# Editing a nanobody against a Thalassomonas Hpt protein

The target is an Hpt (histidine phosphotransfer) domain-containing protein from Thalassomonas, and the sequence here may be just one domain of it. The site is helical. One stretch runs from the charged E25, E29, R31 and D32 to W34, Q35, T38 and M39, and another includes L94, Q95, T98, S99, Q102 and Q106.

Target sequence: MDKKEELLKQQLQELKASYQQELPERLSEIRDLWQKITMNWSRQSLTALCTCLHRISGSAASFGYPELSVSAAKAEQLLKSYDNTDNIPDSNQLQTLTSALQQVFQYPG

Starting nanobody: QVQLQESGGGLVQAGGSLRLSCAASGSTFEGNTVTWYRQAPGKQREWVATMPPTGPLVYASSVEGRFTLSRDNAKNTVYLQMNSLKPEDTAVYYCNLYVGRRDYWGQGTQVTVSS

Predicted complex (target, then binder):
Amino acid sequence: MDKKEELLKQQLQELKASYQQELPERLSEIRDLWQKITMNWSRQSLTALCTCLHRISGSAASFGYPELSVSAAKAEQLLKSYDNTDNIPDSNQLQTLTSALQQVFQYPG
Amino acid sequence: QVQLQESGGGLVQAGGSLRLSCAASGSTFEGNTVTWYRQAPGKQREWVATMPPTGPLVYASSVEGRFTLSRDNAKNTVYLQMNSLKPEDTAVYYCNLYVGRRDYWGQGTQVTVSS
């Protein structure tokens, strides 16, 4: 293995380590937005939450977190139905949304 | 220093009831989100129920109608009343407090439901 291949592998491992160090803050941001929404349903907070989930779903698999990417995408998909409406989820819908968000929050930080 | 202590677990026959308690020190349940999780051997941790600071209590579909959350702010304690227990409810139950952008966990209490 030449030195160029070893350097590339080291750079990839450093990028994954940097992502791992940043991930807890990204998950805390999602957790805070979800807590804010459950206290007072708000389209502004919902839009911010969907954006954060979209970023995780689009990146996590590439950095070694494929299950997190799937969980974030599912949560975003469910939440998008409320993004452009004044609709507030009923108790059954809130149960489904909370279950999806809990899959994201249970990922170890 | 935030510390949580679960209690009230044990062995119970199917159809029976237990009440779990989670007492906190170093922080308060009032104004913060409290969540119960459970974990059976060889399985991933499963969400059970959430009590936000305000707004509706939310239960996983597998326990809705059987489990009830409540809080005693004077004792700084949250309760999970578990009725109509089934063997599939067997797990270690964990209390979680989310405050200051951090999750705090208790050590868990074992619930075993025999047929």
């Amino acid at each position: 293995m030449d030195k160029k291949e070893e350097l590339l592998k080291q750079q990839l491992q450093e990028l994954k380590a940097s992502y791992q160090q940043e991930l807890p803050e990204r998950l805390s941001e999602i957790r805070d937005l979800w807590q804010k929404i459950t206290m007072n349903w708000s389209r502004q907070s919902l839009t911010a939450l969907c954006t954060c989930l979209h970023r995780i779903s689009g990146s996590a698999a590439s950095f070694g977190y494929p299950e997190l990417s799937v969980s974030a995408a599912k949560a975003e998909q469910l939440l998008k139905s409320y993004d452009n409406t004044d609709n507030i989820p009923d108790s059954n819908q809130l149960q489904t949304l909370t279950s999806a968000l809990q899959q994201v929050f249970q990922y170890p930080g | 220093q935030v510390q949580l202590q679960e209690s009230g677990g044990g062995l119970v026959q199917a159809g029976g009831s237990l009440r779990l308690s989670c007492a906190a020190s170093g922080s308060t349940f009032e104004g913060n989100t409290v969540t119960w999780y459970r974990q059976a051997p060889g399985k991933q941790r499963e969400w059970v129920a959430t009590m936000p600071p305000t707004g509706p209590l939310v239960y996983a579909s597998s326990v809705e109608g059987r489990f009830t959350l409540s809080r005693d702010n004077a004792k700084n304690t949250v309760y999970l009343q578990m009725n109509s227990l089934k063997p599939e409810d067997t797990a270690v139950y964990y209390c979680n407090l989310y405050v200051g952008r951090r999750d705090y966990w208790g050590q868990g209490t074992q619930v075993t439901v025999s047929s």

Every structure and effect on binding here comes from computation, not experiment. Numbering is sequential along each chain, without an antibody scheme. Each mutant is built from and compared with the template, the best design so far.

## T54→I and V58→T

In the binder's CDR2, T54 grazes the target's T38 and M39, while V58 rests against its L94, Q95 and T98. Would T54→I with V58→T help or hurt the interaction?

Hurt, the prediction says. I54 settles against the target's M39 and T58 keeps valine's partners, but the binder's Y37 loses its packing on target Q102. A hydroxyl may suit the greasy spot beside L94 poorly, though either edit could be responsible.

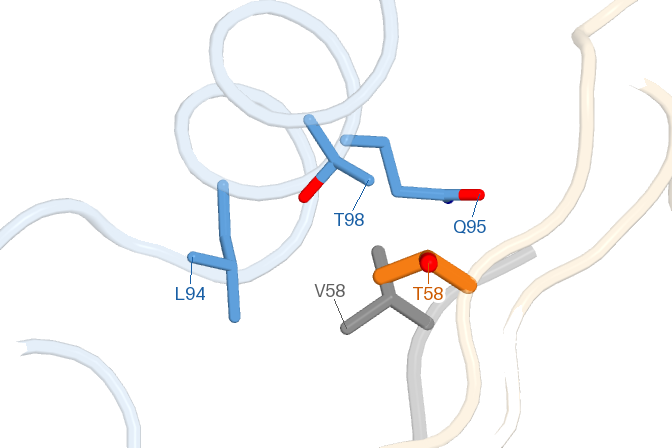
V58→T beside the target's L94, Q95 and T98, with the old side chain gray, the new one orange and target residues blue. Throughout, dashed lines are the polar contacts of just the one model drawn; the discussion ignores those that don't recur across predictions.

## P52→I and Y98→F

The binder's P52, in CDR2, only brushes the target's T38. Y98, in CDR3, lies against target R31 and hydrogen-bonds to D32. After P52→I and Y98→F, does the nanobody bind more or less avidly?

Apparently neither; predicted binding looks unchanged. I52 reaches the target's T38 and L94. F98 lies against its R31 and D32 without the hydrogen bond, and the binder's R101 loses its salt bridge to D32. Gains and losses may cancel.

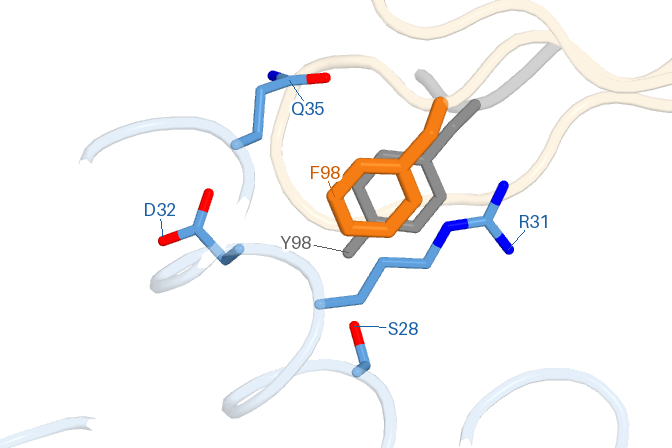
Y98→F with the target's S28, R31, D32 and Q35.

## N32→K and Y98→W

N32, in the binder's CDR1, has no lasting target contact, while Y98 sits on the target's R31 and D32. Can you tell whether the N32→K, Y98→W mutant binds more tightly or more loosely than the template?

More loosely, as modelled. W98 keeps the hydrogen bond to target D32 and spreads onto S28, while K32 just skims target Q35. These contacts don't explain the drop.

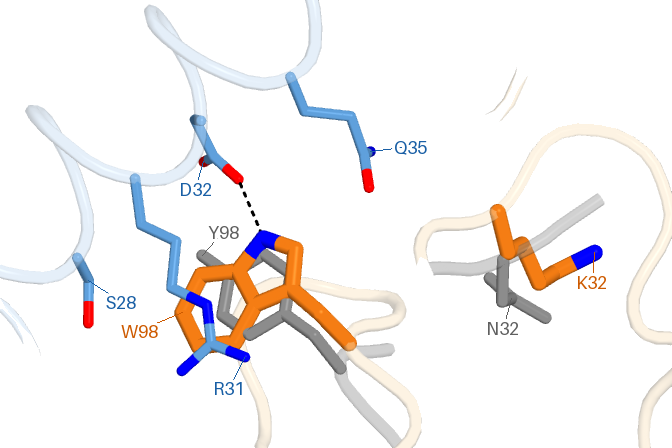
Y98→W and N32→K near the target's S28, R31, D32 and Q35.

## P53→A and N96→I

The binder's P53 (CDR2) leans on the target's M39, and N96 (CDR3) hydrogen-bonds to target R31. Would you expect P53→A and N96→I to loosen the hold?

Yes, the predicted hold is far weaker, and no reliable pose emerges. Isoleucine's side chain cannot hydrogen-bond to arginine, and alanine lacks proline's stiffening ring. Either loss could matter.

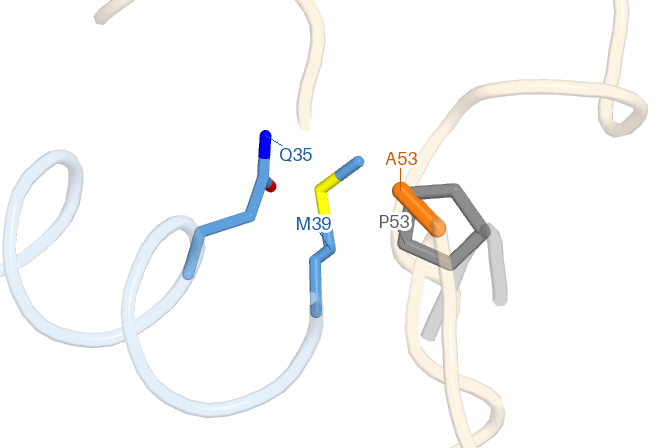
P53→A overlaid on the template's pose, with the target's Q35 and M39.

## T28→S and T33→E

In the binder's CDR1, T28 has no steady partner and T33 hydrogen-bonds to the target's Q35. Do T28→S and T33→E help or hurt?

Neither, really, in the model. The binder's S28 stays unengaged, and E33 trades the Q35 bond for a salt bridge with target R31. Meanwhile the binder's P53 comes off target M39, perhaps offsetting the new charge pair.

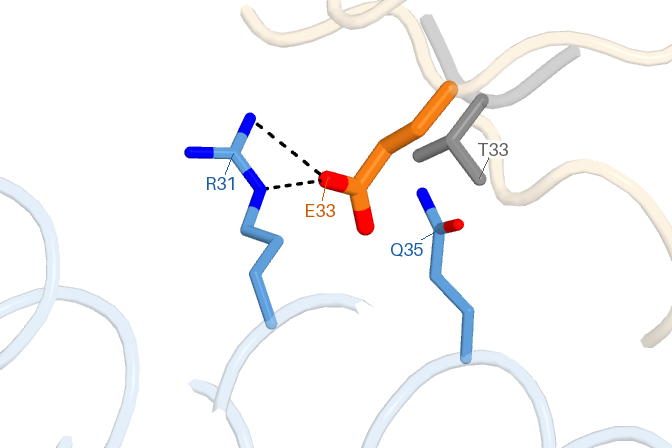
T33→E with the target's R31 and Q35.

## V58→P and Y59→D

The binder's V58 covers the target's L94, Q95 and T98, and the backbone of neighboring Y59 hydrogen-bonds to Q95. With V58→P and Y59→D, is binding more or less avid?

Less avid, the computation suggests. P58 keeps only target L94, D59 has no steady contact, and the binder's framework E64 loses its bond to target Q95. The binder's L57 now meets target T38, W41 and I88. Proline may distort this strand, shifting it away from Q95.

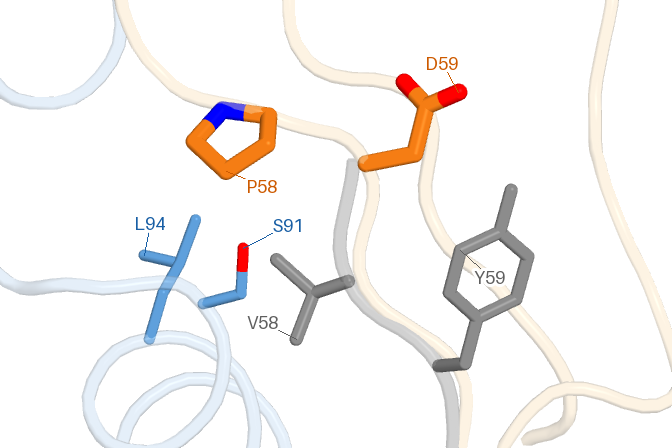
V58→P and Y59→D by the target's S91 and L94, with the old binder overlaid on the new pose.

## P53→Q and Y59→S

The binder's P53 rests on target M39, and Y59 meets target Q95 through its backbone. Does the P53→Q, Y59→S mutant bind more tightly or more loosely?

More loosely, by prediction. S59 preserves the backbone bond, but Q53 finds no stable partner, and the binder's Y37 stops packing on target Q102. A flexible, polar glutamine is probably a poor substitute for proline against methionine.

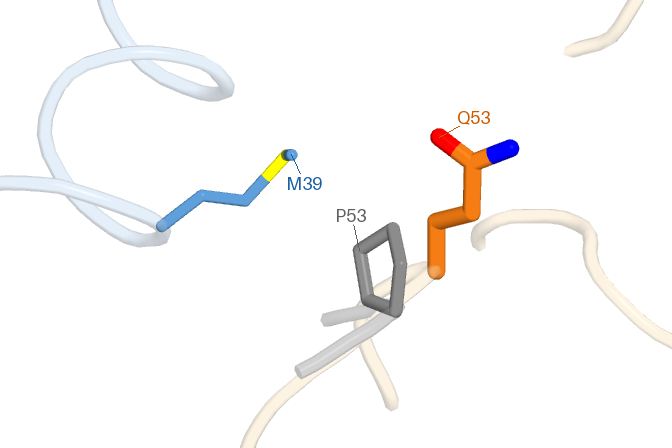
P53→Q beside the target's M39.

## R101→Q and D103→Y

In the binder's CDR3, R101 forms salt bridges with the target's E25 and D32, and D103 forms one with its R31. Would R101→Q and D103→Y loosen the grip?

Yes, drastically in the model, which finds no trustworthy pose. Both replacements are neutral, so the likely cause is lost charge pairing with this helix.

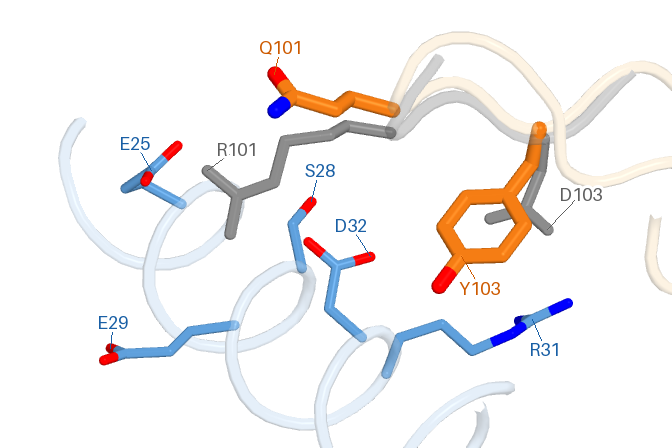
D103→Y and R101→Q overlaid on the template's pose, with the target's E25, S28, E29, R31 and D32.

## T33→L and Y98→R

The binder's T33 hydrogen-bonds to target Q35, and Y98 contacts target R31 and D32. Will T33→L and Y98→R help or hurt?

They are predicted to hurt badly, leaving the pose uncertain. Leucine's side chain cannot hydrogen-bond, and R98 would put a positive charge near the target's R31, either of which could contribute.

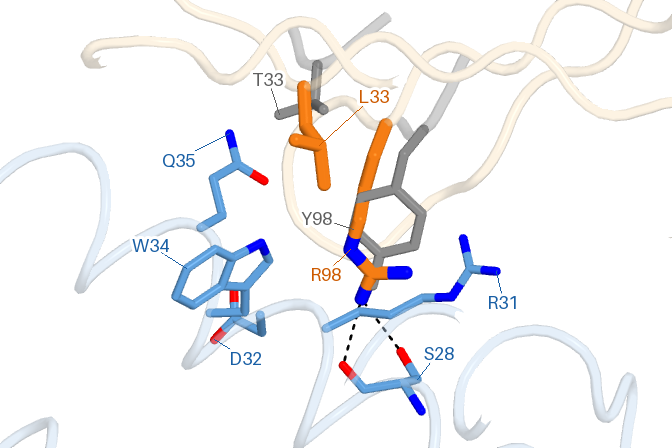
Y98→R and T33→L with the target's S28, R31, D32, W34 and Q35.

## T33→S and Y98→P

The same binder positions change again, T33 by the target's Q35 and Y98 by its R31 and D32. After T33→S and Y98→P, is binding more or less avid?

Much less avid, by computation, with no dependable pose. Serine keeps a hydroxyl, so proline is the stronger suspect: it removes the aromatic face and constrains the CDR3 backbone.

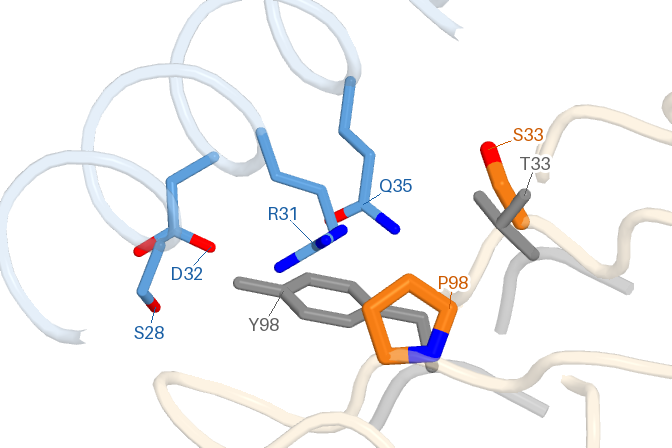
Y98→P and T33→S with the target's S28, R31, D32 and Q35.

## P52→F and Y98→W

The binder's P52 hardly reaches target T38, and Y98 lies on target R31 while bonding to D32. Is the P52→F, Y98→W mutant a tighter or looser binder?

Tighter, according to the model, and it becomes the template. F52 nestles among the target's W34, T38, L94 and T98, spanning both helical stretches. W98 covers target S28, R31 and D32, and the binder's T54 now meets M39. Since W98 also appeared in a losing mutant, the ring at 52 is the likelier source of the gain.

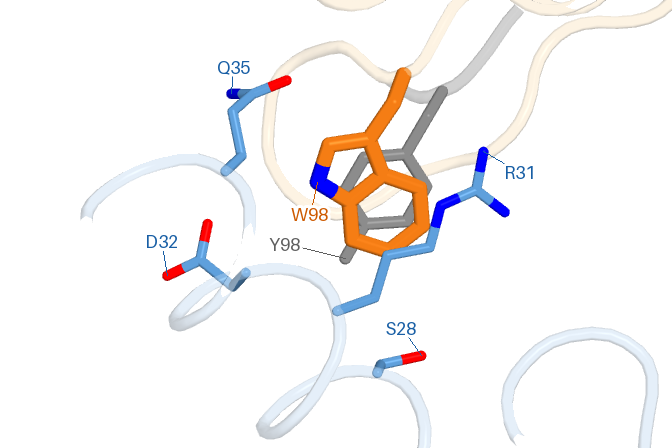
Y98→W against the target's S28, R31, D32 and Q35.

## V58→F and Y59→Q

In the new template, V58 still sits on the target's L94, Q95 and T98, and Y59's backbone bonds to Q95. Should V58→F and Y59→Q loosen the hold?

Yes, predicted binding falls sharply. Both new residues keep those contacts, but the binder's Y37 loses its packing on target Q102 and Q106, and T33 loses a backbone bond to target Q35. The bulky F58 may prop the surfaces apart.

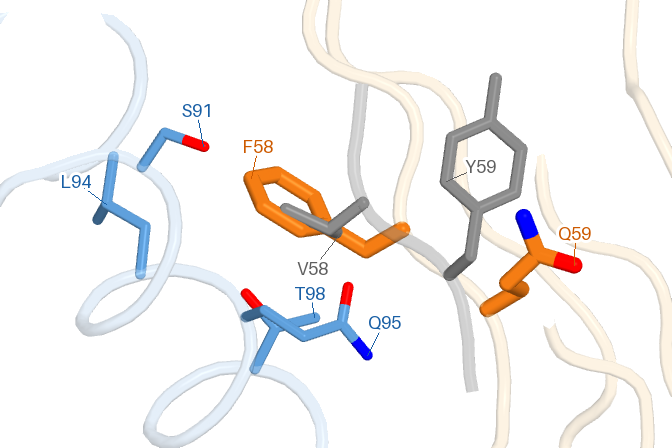
V58→F and Y59→Q with the target's S91, L94, Q95 and T98.

## T54→N and R101→K

The binder's T54 touches target M39, and R101 pairs with target E25 and D32. Do T54→N and R101→K help or hurt?

Neither, as computed. N54 hydrogen-bonds to the backbone of target T38, while K101 rests on D32 without salt bridges. Either the new bond compensates, or those bridges matter less than they appear to.

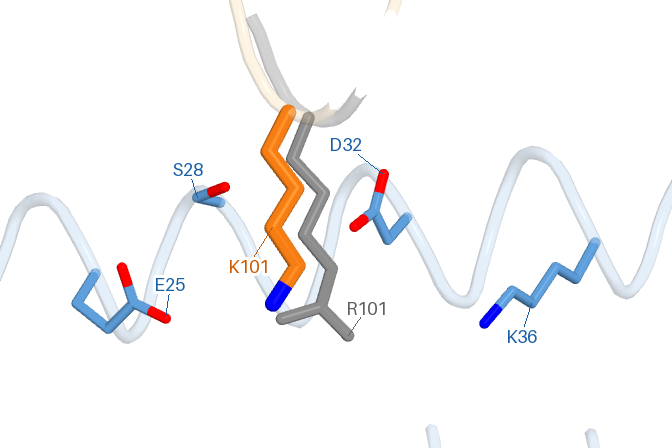
R101→K with the target's E25, S28, D32 and K36.

## P56→L and W98→Y

The binder's P56, in CDR2, lies against target L94, and W98 covers target S28, R31 and D32. Following P56→L and W98→Y, is binding more or less avid?

It looks about the same in the prediction, so the template stays. L56 still meets target L94, though the binder's F52 no longer does. Y98 lies on target R31 and D32 and hydrogen-bonds to D32 and the S28 backbone. Either aromatic seems workable at 98.

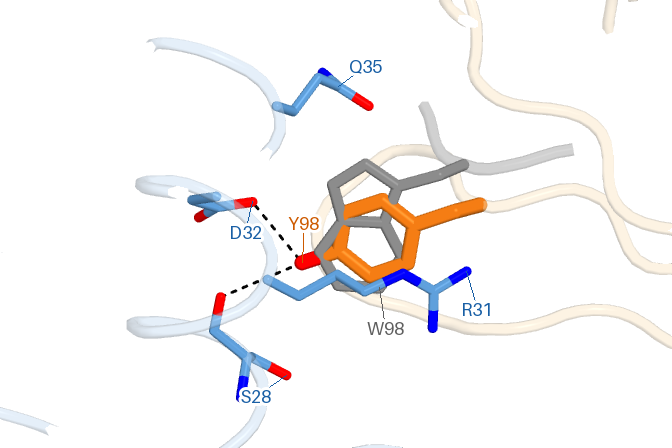
W98→Y with the target's S28, R31, D32 and Q35.

## T33→S and F52→Y

The binder's T33 hydrogen-bonds to target Q35, and F52 sits among target W34, T38, L94 and T98. Does the T33→S, F52→Y mutant bind more tightly or more loosely?

More tightly, the model predicts, and both edits enter the template. Y52 keeps the ring's packing and adds hydrogen bonds to the target's W34 and T98, while S33 only grazes its Q35 and T38. The new hydroxyl probably drives the gain, though the smaller serine may help make room.

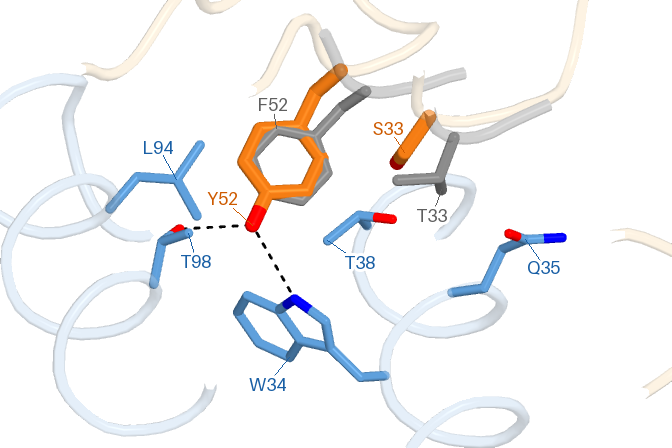
F52→Y and T33→S with the target's W34, Q35, T38, L94 and T98.

## S33→I and Y52→H

The binder's S33 lightly touches target Q35 and T38, and Y52 both packs and bonds between target W34 and T98. Would you expect S33→I and Y52→H to loosen the hold?

Yes, the predicted loss is large. H52 still bonds to target T98 but loses the bond to W34, while I33 presses on W34 and Q35. The smaller ring may fill the space poorly, and isoleucine may crowd it.

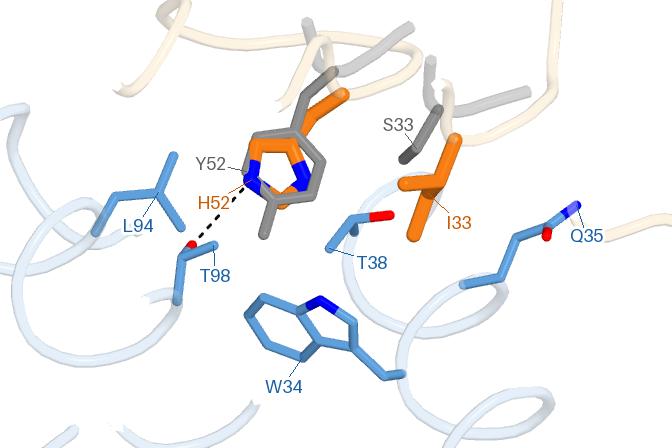
Y52→H and S33→I with the target's W34, Q35, T38, L94 and T98.

## The best design

The best design carries T33→S, P52→Y and Y98→W. It is predicted to bind far better than the start, with a confidently modelled interface.

Final sequence: QVQLQESGGGLVQAGGSLRLSCAASGSTFEGNSVTWYRQAPGKQREWVATMYPTGPLVYASSVEGRFTLSRDNAKNTVYLQMNSLKPEDTAVYYCNLWVGRRDYWGQGTQVTVSS

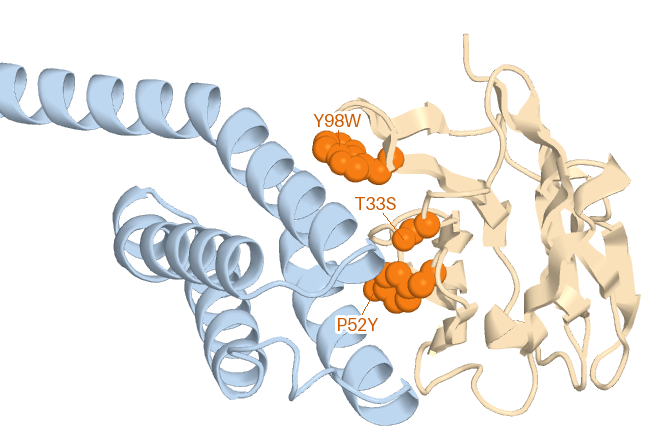
The final complex, with the target pale blue, the binder pale orange and side chains that differ from the start as orange spheres.

## What this target wants

The predictions favor a large aromatic at binder position 52, best of all tyrosine, which fits among the target's W34, T38, L94 and T98 and hydrogen-bonds to W34 and T98. They also favor tryptophan or tyrosine at 98, against target R31, and a small polar residue at 33.

Around that core, the modelled interface uses compact nonpolar residues in CDR2: P53 on target M39, and P56 and V58 on target L94. Framework Y37 and W47 meet target Q102, while E64 and the Y59 backbone hold target Q95. In CDR3, N96 and D103 engage target R31, and R101 pairs with target E25, although a mutant with lysine there holds level.

Edits came in pairs, so individual blame is tentative. Still, the predictions argue against replacing P53 or V58, neutralizing R101 and D103 together, putting leucine or isoleucine at 33, or giving up the aromatic ring at 98.